User: The target is the sulfurtransferase complex subunit TusB from Halieaceae.

Target sequence: MILHMLSASPRNAAFADCLRVAGDDDVLVLLGDAVYAAVPGSEGAQAIAARPLQVYVLASDAAAAGINDRLPPDCLLDMDGLVTLSETCPRQMAWY

Starting nanobody, numbered sequentially: EVQLVESGGGLVQAGGSLRLSCVASGITFSTWRNAWYRQPPGNERDWVATILSKETYYADSVKGRFTVSRDNAKNTLYLQMNSLEPEDTATYYCWDSGNQIWGQGTLVTVSS

Predicted structure:
């Protein structure tokens, strides 16, 4: 189980690379410019839609991007939740 | 106790239609992502369709023939399958993102 911290926008090769490398038992956290991929109908939403992997959005970054109201609460993760998740995952990868 | 149960599978002739249902018990479906996958005999599991909030997404092989929908009041995810082809033969699985759980599957067999 790998924690993937993805901050690259959907137009960046790192976004596609992350989804290609991530296994179905891994966890994906969208931060920075990647948070826009959680918006229904967005450029990255199709790629995420095809994957059964656990996906969260960092709530502070979603709020900073002005999209918090467009996301259901069950996909949002606060910083304390991210710290807890990082402590329980044996390996972590950053994608920017 | 917490489970997803698929139903509606069976044997159908090519060109026919089936409607699959997936009922969640012990949990409420996520309002974000729910999906259908399928596993053809002897092959890996393939993505079929996803409902993400109110938007729907489809694999190219089923687009225009399959429709995913969700009724949160009935705690049920649906897959309407039209114009079925022999290559649609598979065990169909329901998936819920909120709880990261799979159903047990329902077998669809499409004969020529």
């Amino acid at each position: 189980m790998i924690l993937h911290m993805l901050s690259a926008s959907p137009r960046n090769a790192a976004f596609a690379d992350c989804l290609r490398v991530a296994g179905d038992d891994d966890v994906l956290v969208l931060l920075g410019d990647a948070v826009y991929a959680a918006v229904p109908g967005s450029e990255g939403a199709q790629a995420i839609a095809a994957r059964p992997l656990q996906v969260y959005v960092l709530a502070s970054d979603a709020a900073a991007a002005g999209i918090n109201d467009r996301l259901p609460p069950d996909c949002l993760l606060d910083m304390d939740g991210l710290v807890t998740l990082s402590e329980t995952c044996p390996r972590q990868m950053a994608w920017y | 106790e917490v489970q997803l149960v698929e139903s509606g599978g069976g044997l159908v002739q090519a060109g026919g239609s089936l409607r699959l249902s997936c009922v969640a018990s012990g949990i409420t479906f996520s309002t974000w992502r729910n999906a259908w996958y399928r596993q053809p005999p002897g092959n890996e599991r393939d993505w079929v369709a996803t409902i993400l909030s109110k938007e729907t997404y489809y694999a190219d092989s089923v687009k225009g023939r399959f429709t995913v929908s969700r009724d949160n009041a009935k705690n049920t995810l649906y897959l309407q399958m039209n114009s079925l082809e022999p290559e649609d033969t598979a065990t169909y699985y329901c998936w819920d993102s909120g709880n990261q759980i799979w159903g047990q599957g329902t077998l669809v067999t499409v004969s020529s």

Reply: All structures and effects on binding here are computed predictions, not measurements.

User: What does T31S+Y57F do in the first round?

Reply: It is predicted to impair binding. In CDR2, F57 still lies against target A45, Q46 and A49, but lacks the hydroxyl that hydrogen-bonds to the target's G41 backbone. That is a plausible cause, since CDR1 position 31 makes little contact either way.

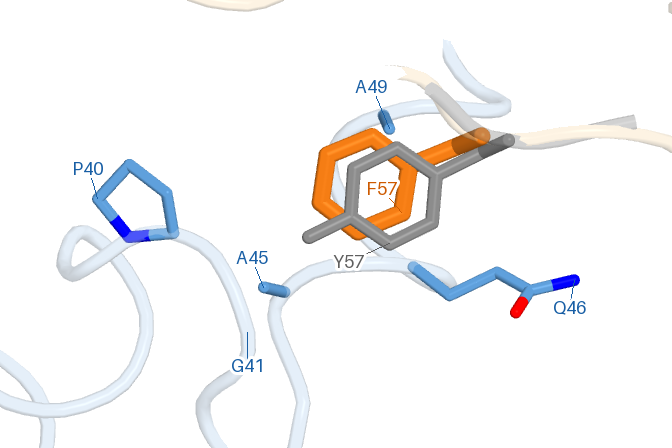
Y57F near target G41, Q46 and A49, with the old side chain gray, the new one orange and target residues blue. Here and below, any dashes link polar atoms that lie close in one sampled model; the text follows the consensus of the predictions, so the two can differ.

User: And Y58R+S97T?

Reply: Predicted binding is about unchanged, so the start remains the reference. In CDR3, T97 gains hydrogen bonds to target Q54 while binder Q100 loses its own, possibly an even trade. Binder position 58 stays peripheral.

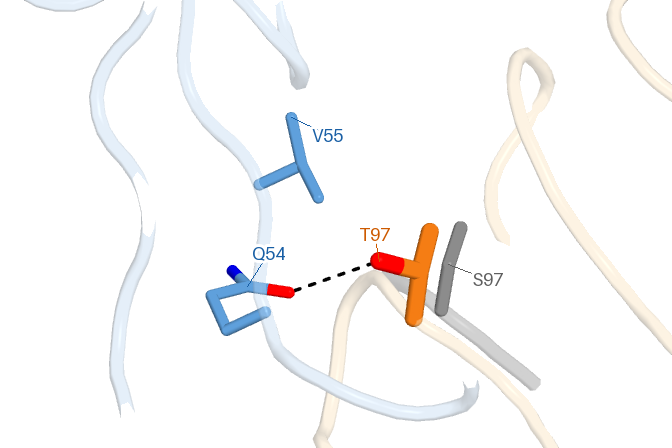
S97T beside target Q54 and V55.

User: What about R33V+Q100Y?

Reply: This is also neutral in the prediction, and is not kept. V33 gives up arginine's hydrogen bonds to the backbone of target R51 and L53, while Y100 forms new ones to target D24 and D25. The effects may cancel.

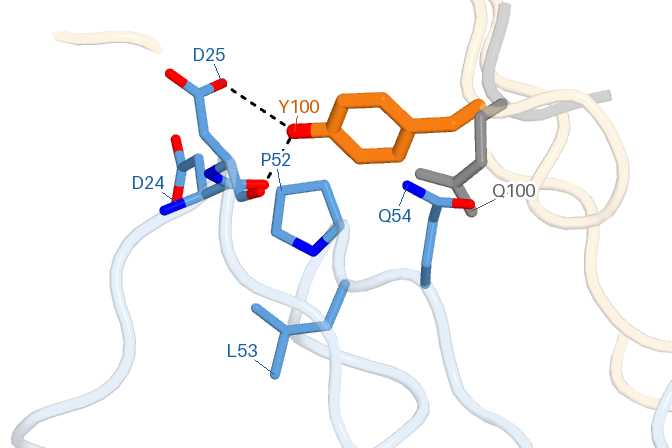
Q100Y near target D24, D25 and Q54.

User: How does T50I+Y58I fare?

Reply: It is a large predicted loss, with no reliable placement of the nanobody. In CDR2, T50 hydrogen-bonds to the backbone of target A49, which an isoleucine side chain cannot do. Binder Y58 only grazes the target, making T50I the likelier cause.

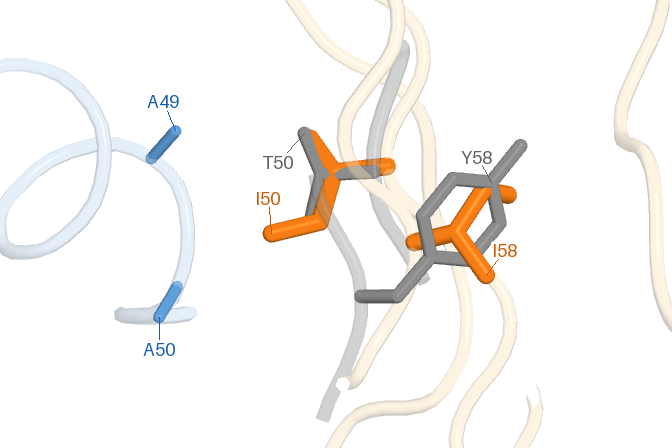
T50I+Y58I with target A49 and A50.

User: What happens with Y57S+G98D?

Reply: It is a much poorer predicted binder. S57 loses the bond to target G41 and most of tyrosine's packing. D98 gains a backbone bond to target Q54, but brings its negative charge near target D74. Either mutation could hurt.

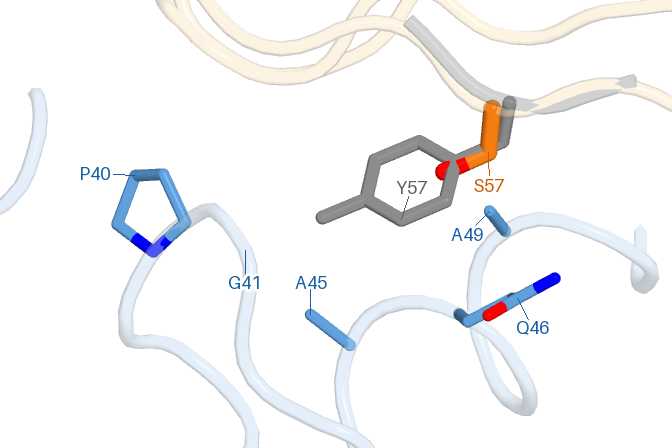
Y57S near target G41, Q46 and A49.

User: And T31E+Q100N?

Reply: The pair is predicted to improve binding and becomes the reference. The longer E31 rests against target P72, which threonine only brushed. N100 keeps contact with target Q54 without glutamine's hydrogen bond. The added packing may help, though neither mutation is tested alone.

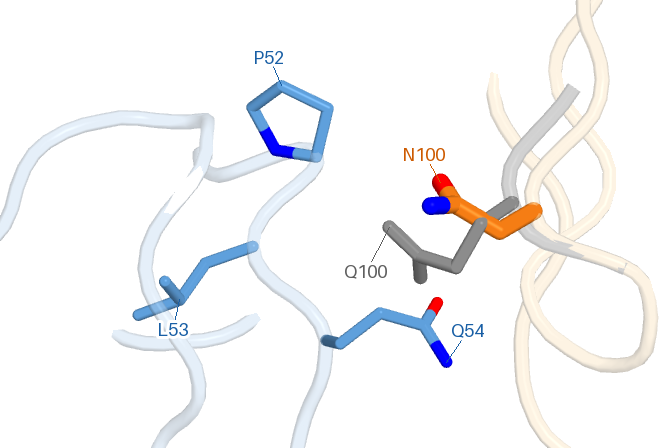
Q100N beside target P52, L53 and Q54.

User: What does E31V+T50I do?

Reply: It is predicted to impair binding severely. V31 still meets target P72, but I50 loses the hydrogen bond to the target's A49 backbone, as does framework W47. Nonpolar contact with target A49 and A50 seems a poor substitute for those bonds.

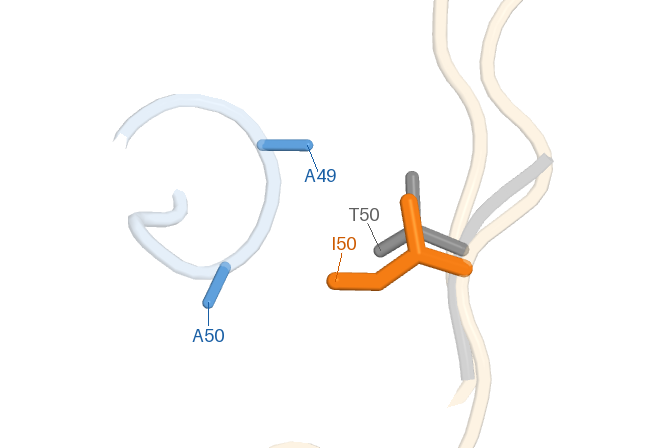
T50I beside target A49 and A50.

User: How about E55T+N100K?

Reply: That gives a predicted loss. The shorter T55 hardly reaches target P40 and G41, where glutamate packed, while K100 stays against target Q54. Binder R33 also loses contact with target I48. The two mutations' shares cannot be separated.

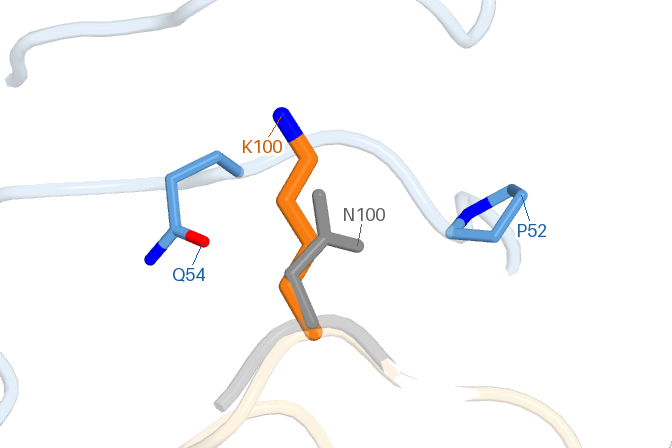
N100K near target P52 and Q54.

User: And T50V+W95M?

Reply: The predicted loss is large, and no dependable binding pose emerges. V50 has threonine's shape without the hydroxyl for bonding to target A49, and M95 removes a broad ring from target P52. Aromatic rings pack well on proline, so both may matter.

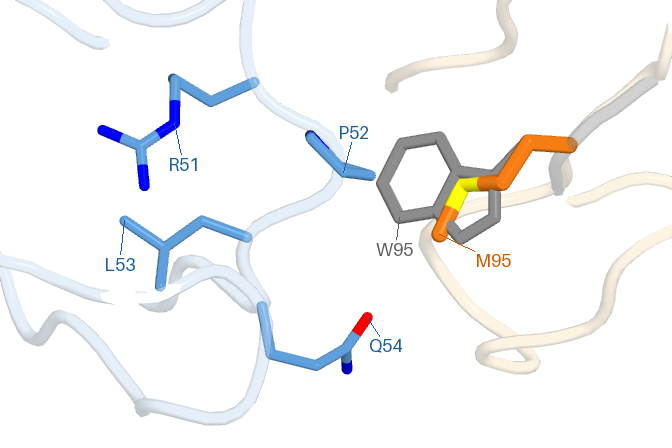
W95M, overlaid on the reference's pose, near target P52 and L53.

User: What comes of Y57R+N100K?

Reply: It is a far poorer predicted binder, too uncertainly placed to assign contacts. Flexible, charged R57 probably cannot reproduce tyrosine's fit on the target helix bearing A45 and A49, although N100K may contribute.

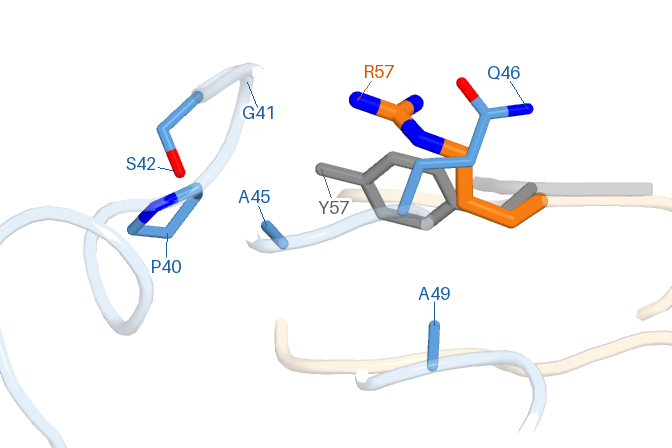
Y57R with target G41, A45, Q46 and A49.

User: What about E31D+E55Y?

Reply: It is predicted to impair binding. D31 trades packing on target P72 for a backbone hydrogen bond to target D74, and binder W32 loses contact with target V55. Binder Y55 meets the same residues as glutamate did, so the lost CDR1 packing may be responsible.

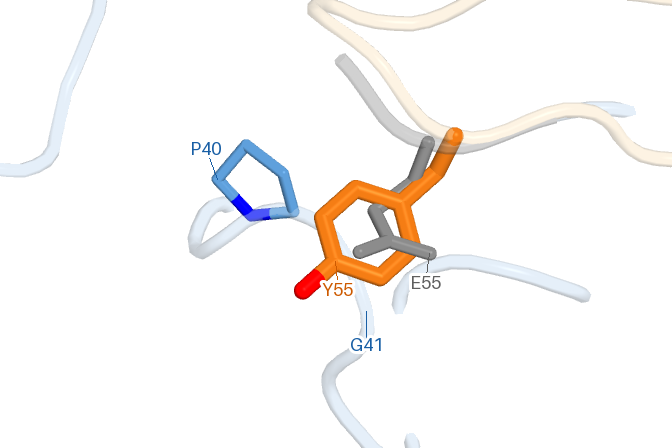
E55Y beside target P40 and G41.

User: How does W32F+S53I do?

Reply: It is a predicted gain and becomes the reference. The smaller F32 keeps tryptophan's contacts with target A38, V55, P72 and C75. I53 spans target P40 and P72, where serine reached only P40. Fuller coverage of this nonpolar patch is a reasonable explanation for the pair's effect.

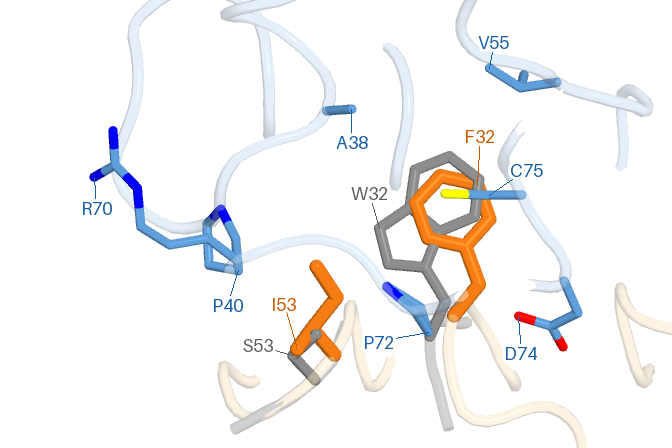
W32F+S53I among target A38, P40, V55, P72 and C75.

User: And T50K+Y57A?

Reply: This brings a large predicted loss, with no trustworthy pose. Both replaced side chains bonded to the target's backbone, at A49 and G41. Alanine is too short to take over, and lysine probably fits badly in threonine's place.

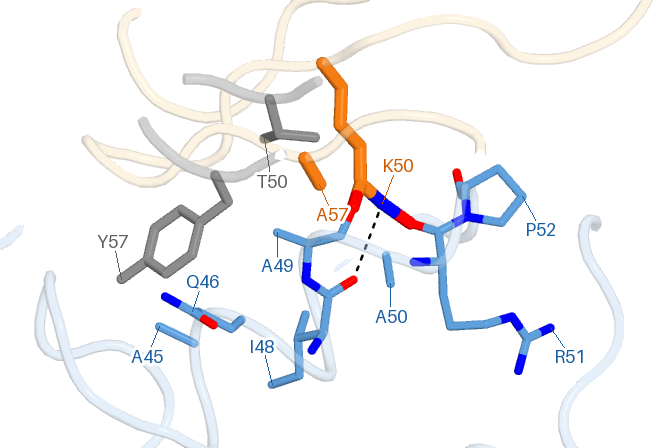
T50K+Y57A with target A45, Q46, A49 and A50.

User: What does K54D+E55T do?

Reply: It is a better predicted binder, and both mutations are carried forward. The contacts do not explain why: binder position 54 still skims target P40, and 55 still packs against it. E55T was part of a loss earlier, so its partner mutation or its surroundings may matter.

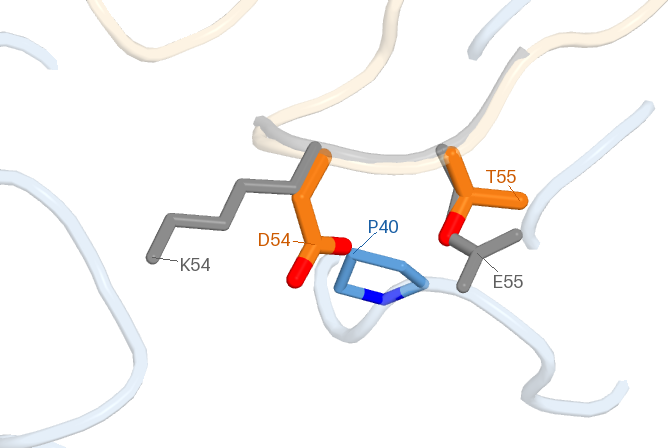
K54D+E55T near target P40.

User: How about F29L+N99Y?

Reply: It is a poorer predicted binder. Neither position holds a lasting target contact before or after, so the effect is presumably indirect. Binder L52 loses contact with target A45 while binder W47 gains a bond to target A49, leaving the cause unclear.

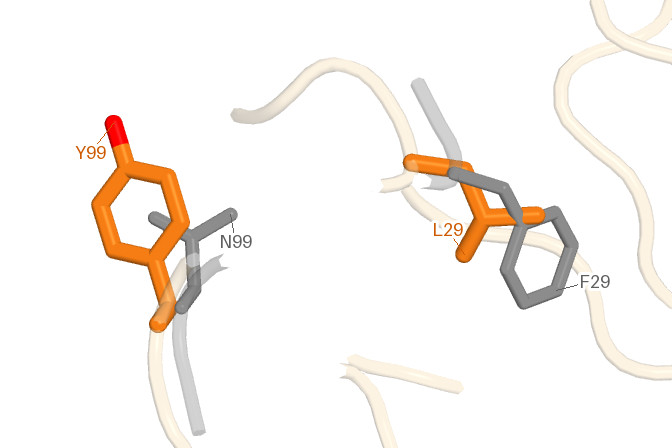
F29L+N99Y, with no target residue close enough to draw.

User: And F32I+Y57F?

Reply: The pair is predicted to impair binding greatly, and its placement is unreliable. I32 takes the aromatic ring off the patch around target P72, while F57 lacks the hydroxyl for target G41. Losing both may leave the loops poorly anchored.

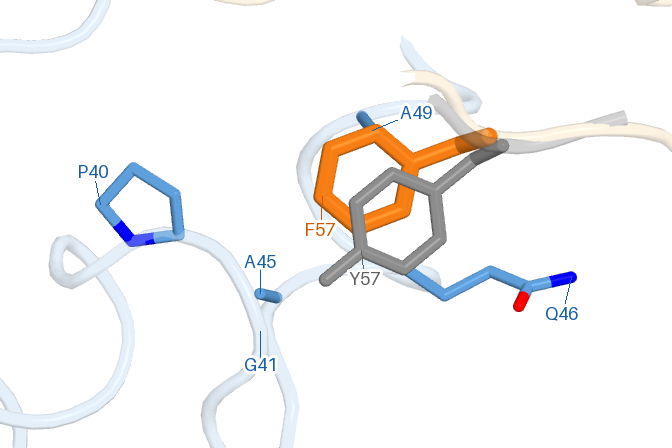
Y57F with target G41, Q46 and A49.

User: What happens with S30D+Y57L?

Reply: It is a large predicted loss. D30 replaces serine's hydrogen bond to target D74 with a like charge that probably repels it. L57 keeps contact with target Q46 and A49 but loses the bond to G41, and binder R33 and L52 shed some packing.

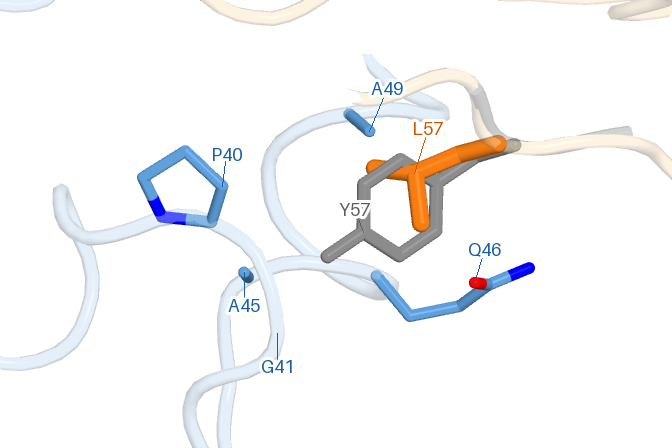
Y57L near target G41, Q46 and A49.

User: Which design is best overall?

Reply: The one carrying T31E+W32F+S53I+K54D+E55T+Q100N. It is a far better predicted binder than the start, with a confidently modelled interface.

Its sequence: EVQLVESGGGLVQAGGSLRLSCVASGITFSEFRNAWYRQPPGNERDWVATILIDTTYYADSVKGRFTVSRDNAKNTLYLQMNSLEPEDTATYYCWDSGNNIWGQGTLVTVSS

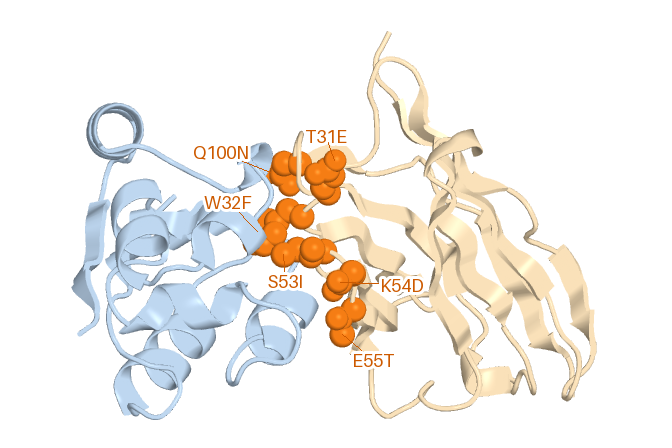
The whole final complex, with the target pale blue, the binder pale orange and the mutated side chains as orange spheres.

User: What does this target want from a binder?

Reply: The predictions favor side chains that both pack on the target and hydrogen-bond to its backbone, above all binder T50 at target A49 and binder Y57 at target G41. Every variant replacing either fares worse, even with similar shapes, though always alongside another mutation.

They also favor covering the target's prolines: an aromatic ring at binder position 32 and the reach of E31 for P72, nonpolar L52 and I53 for P40, and the rings of Y37, W95 and W102 for P52. Small, polar S30 suits target D74. Binder R33 adds bonds to the target's backbone but appears replaceable alongside Q100Y, and binder D54, T55 and N100 accompany gains without a clear explanation.

The predictions argue against removing the hydroxyls at binder positions 50 and 57, removing the rings at 32, 57 and 95, or placing acidic side chains at 30 or 98, next to target D74.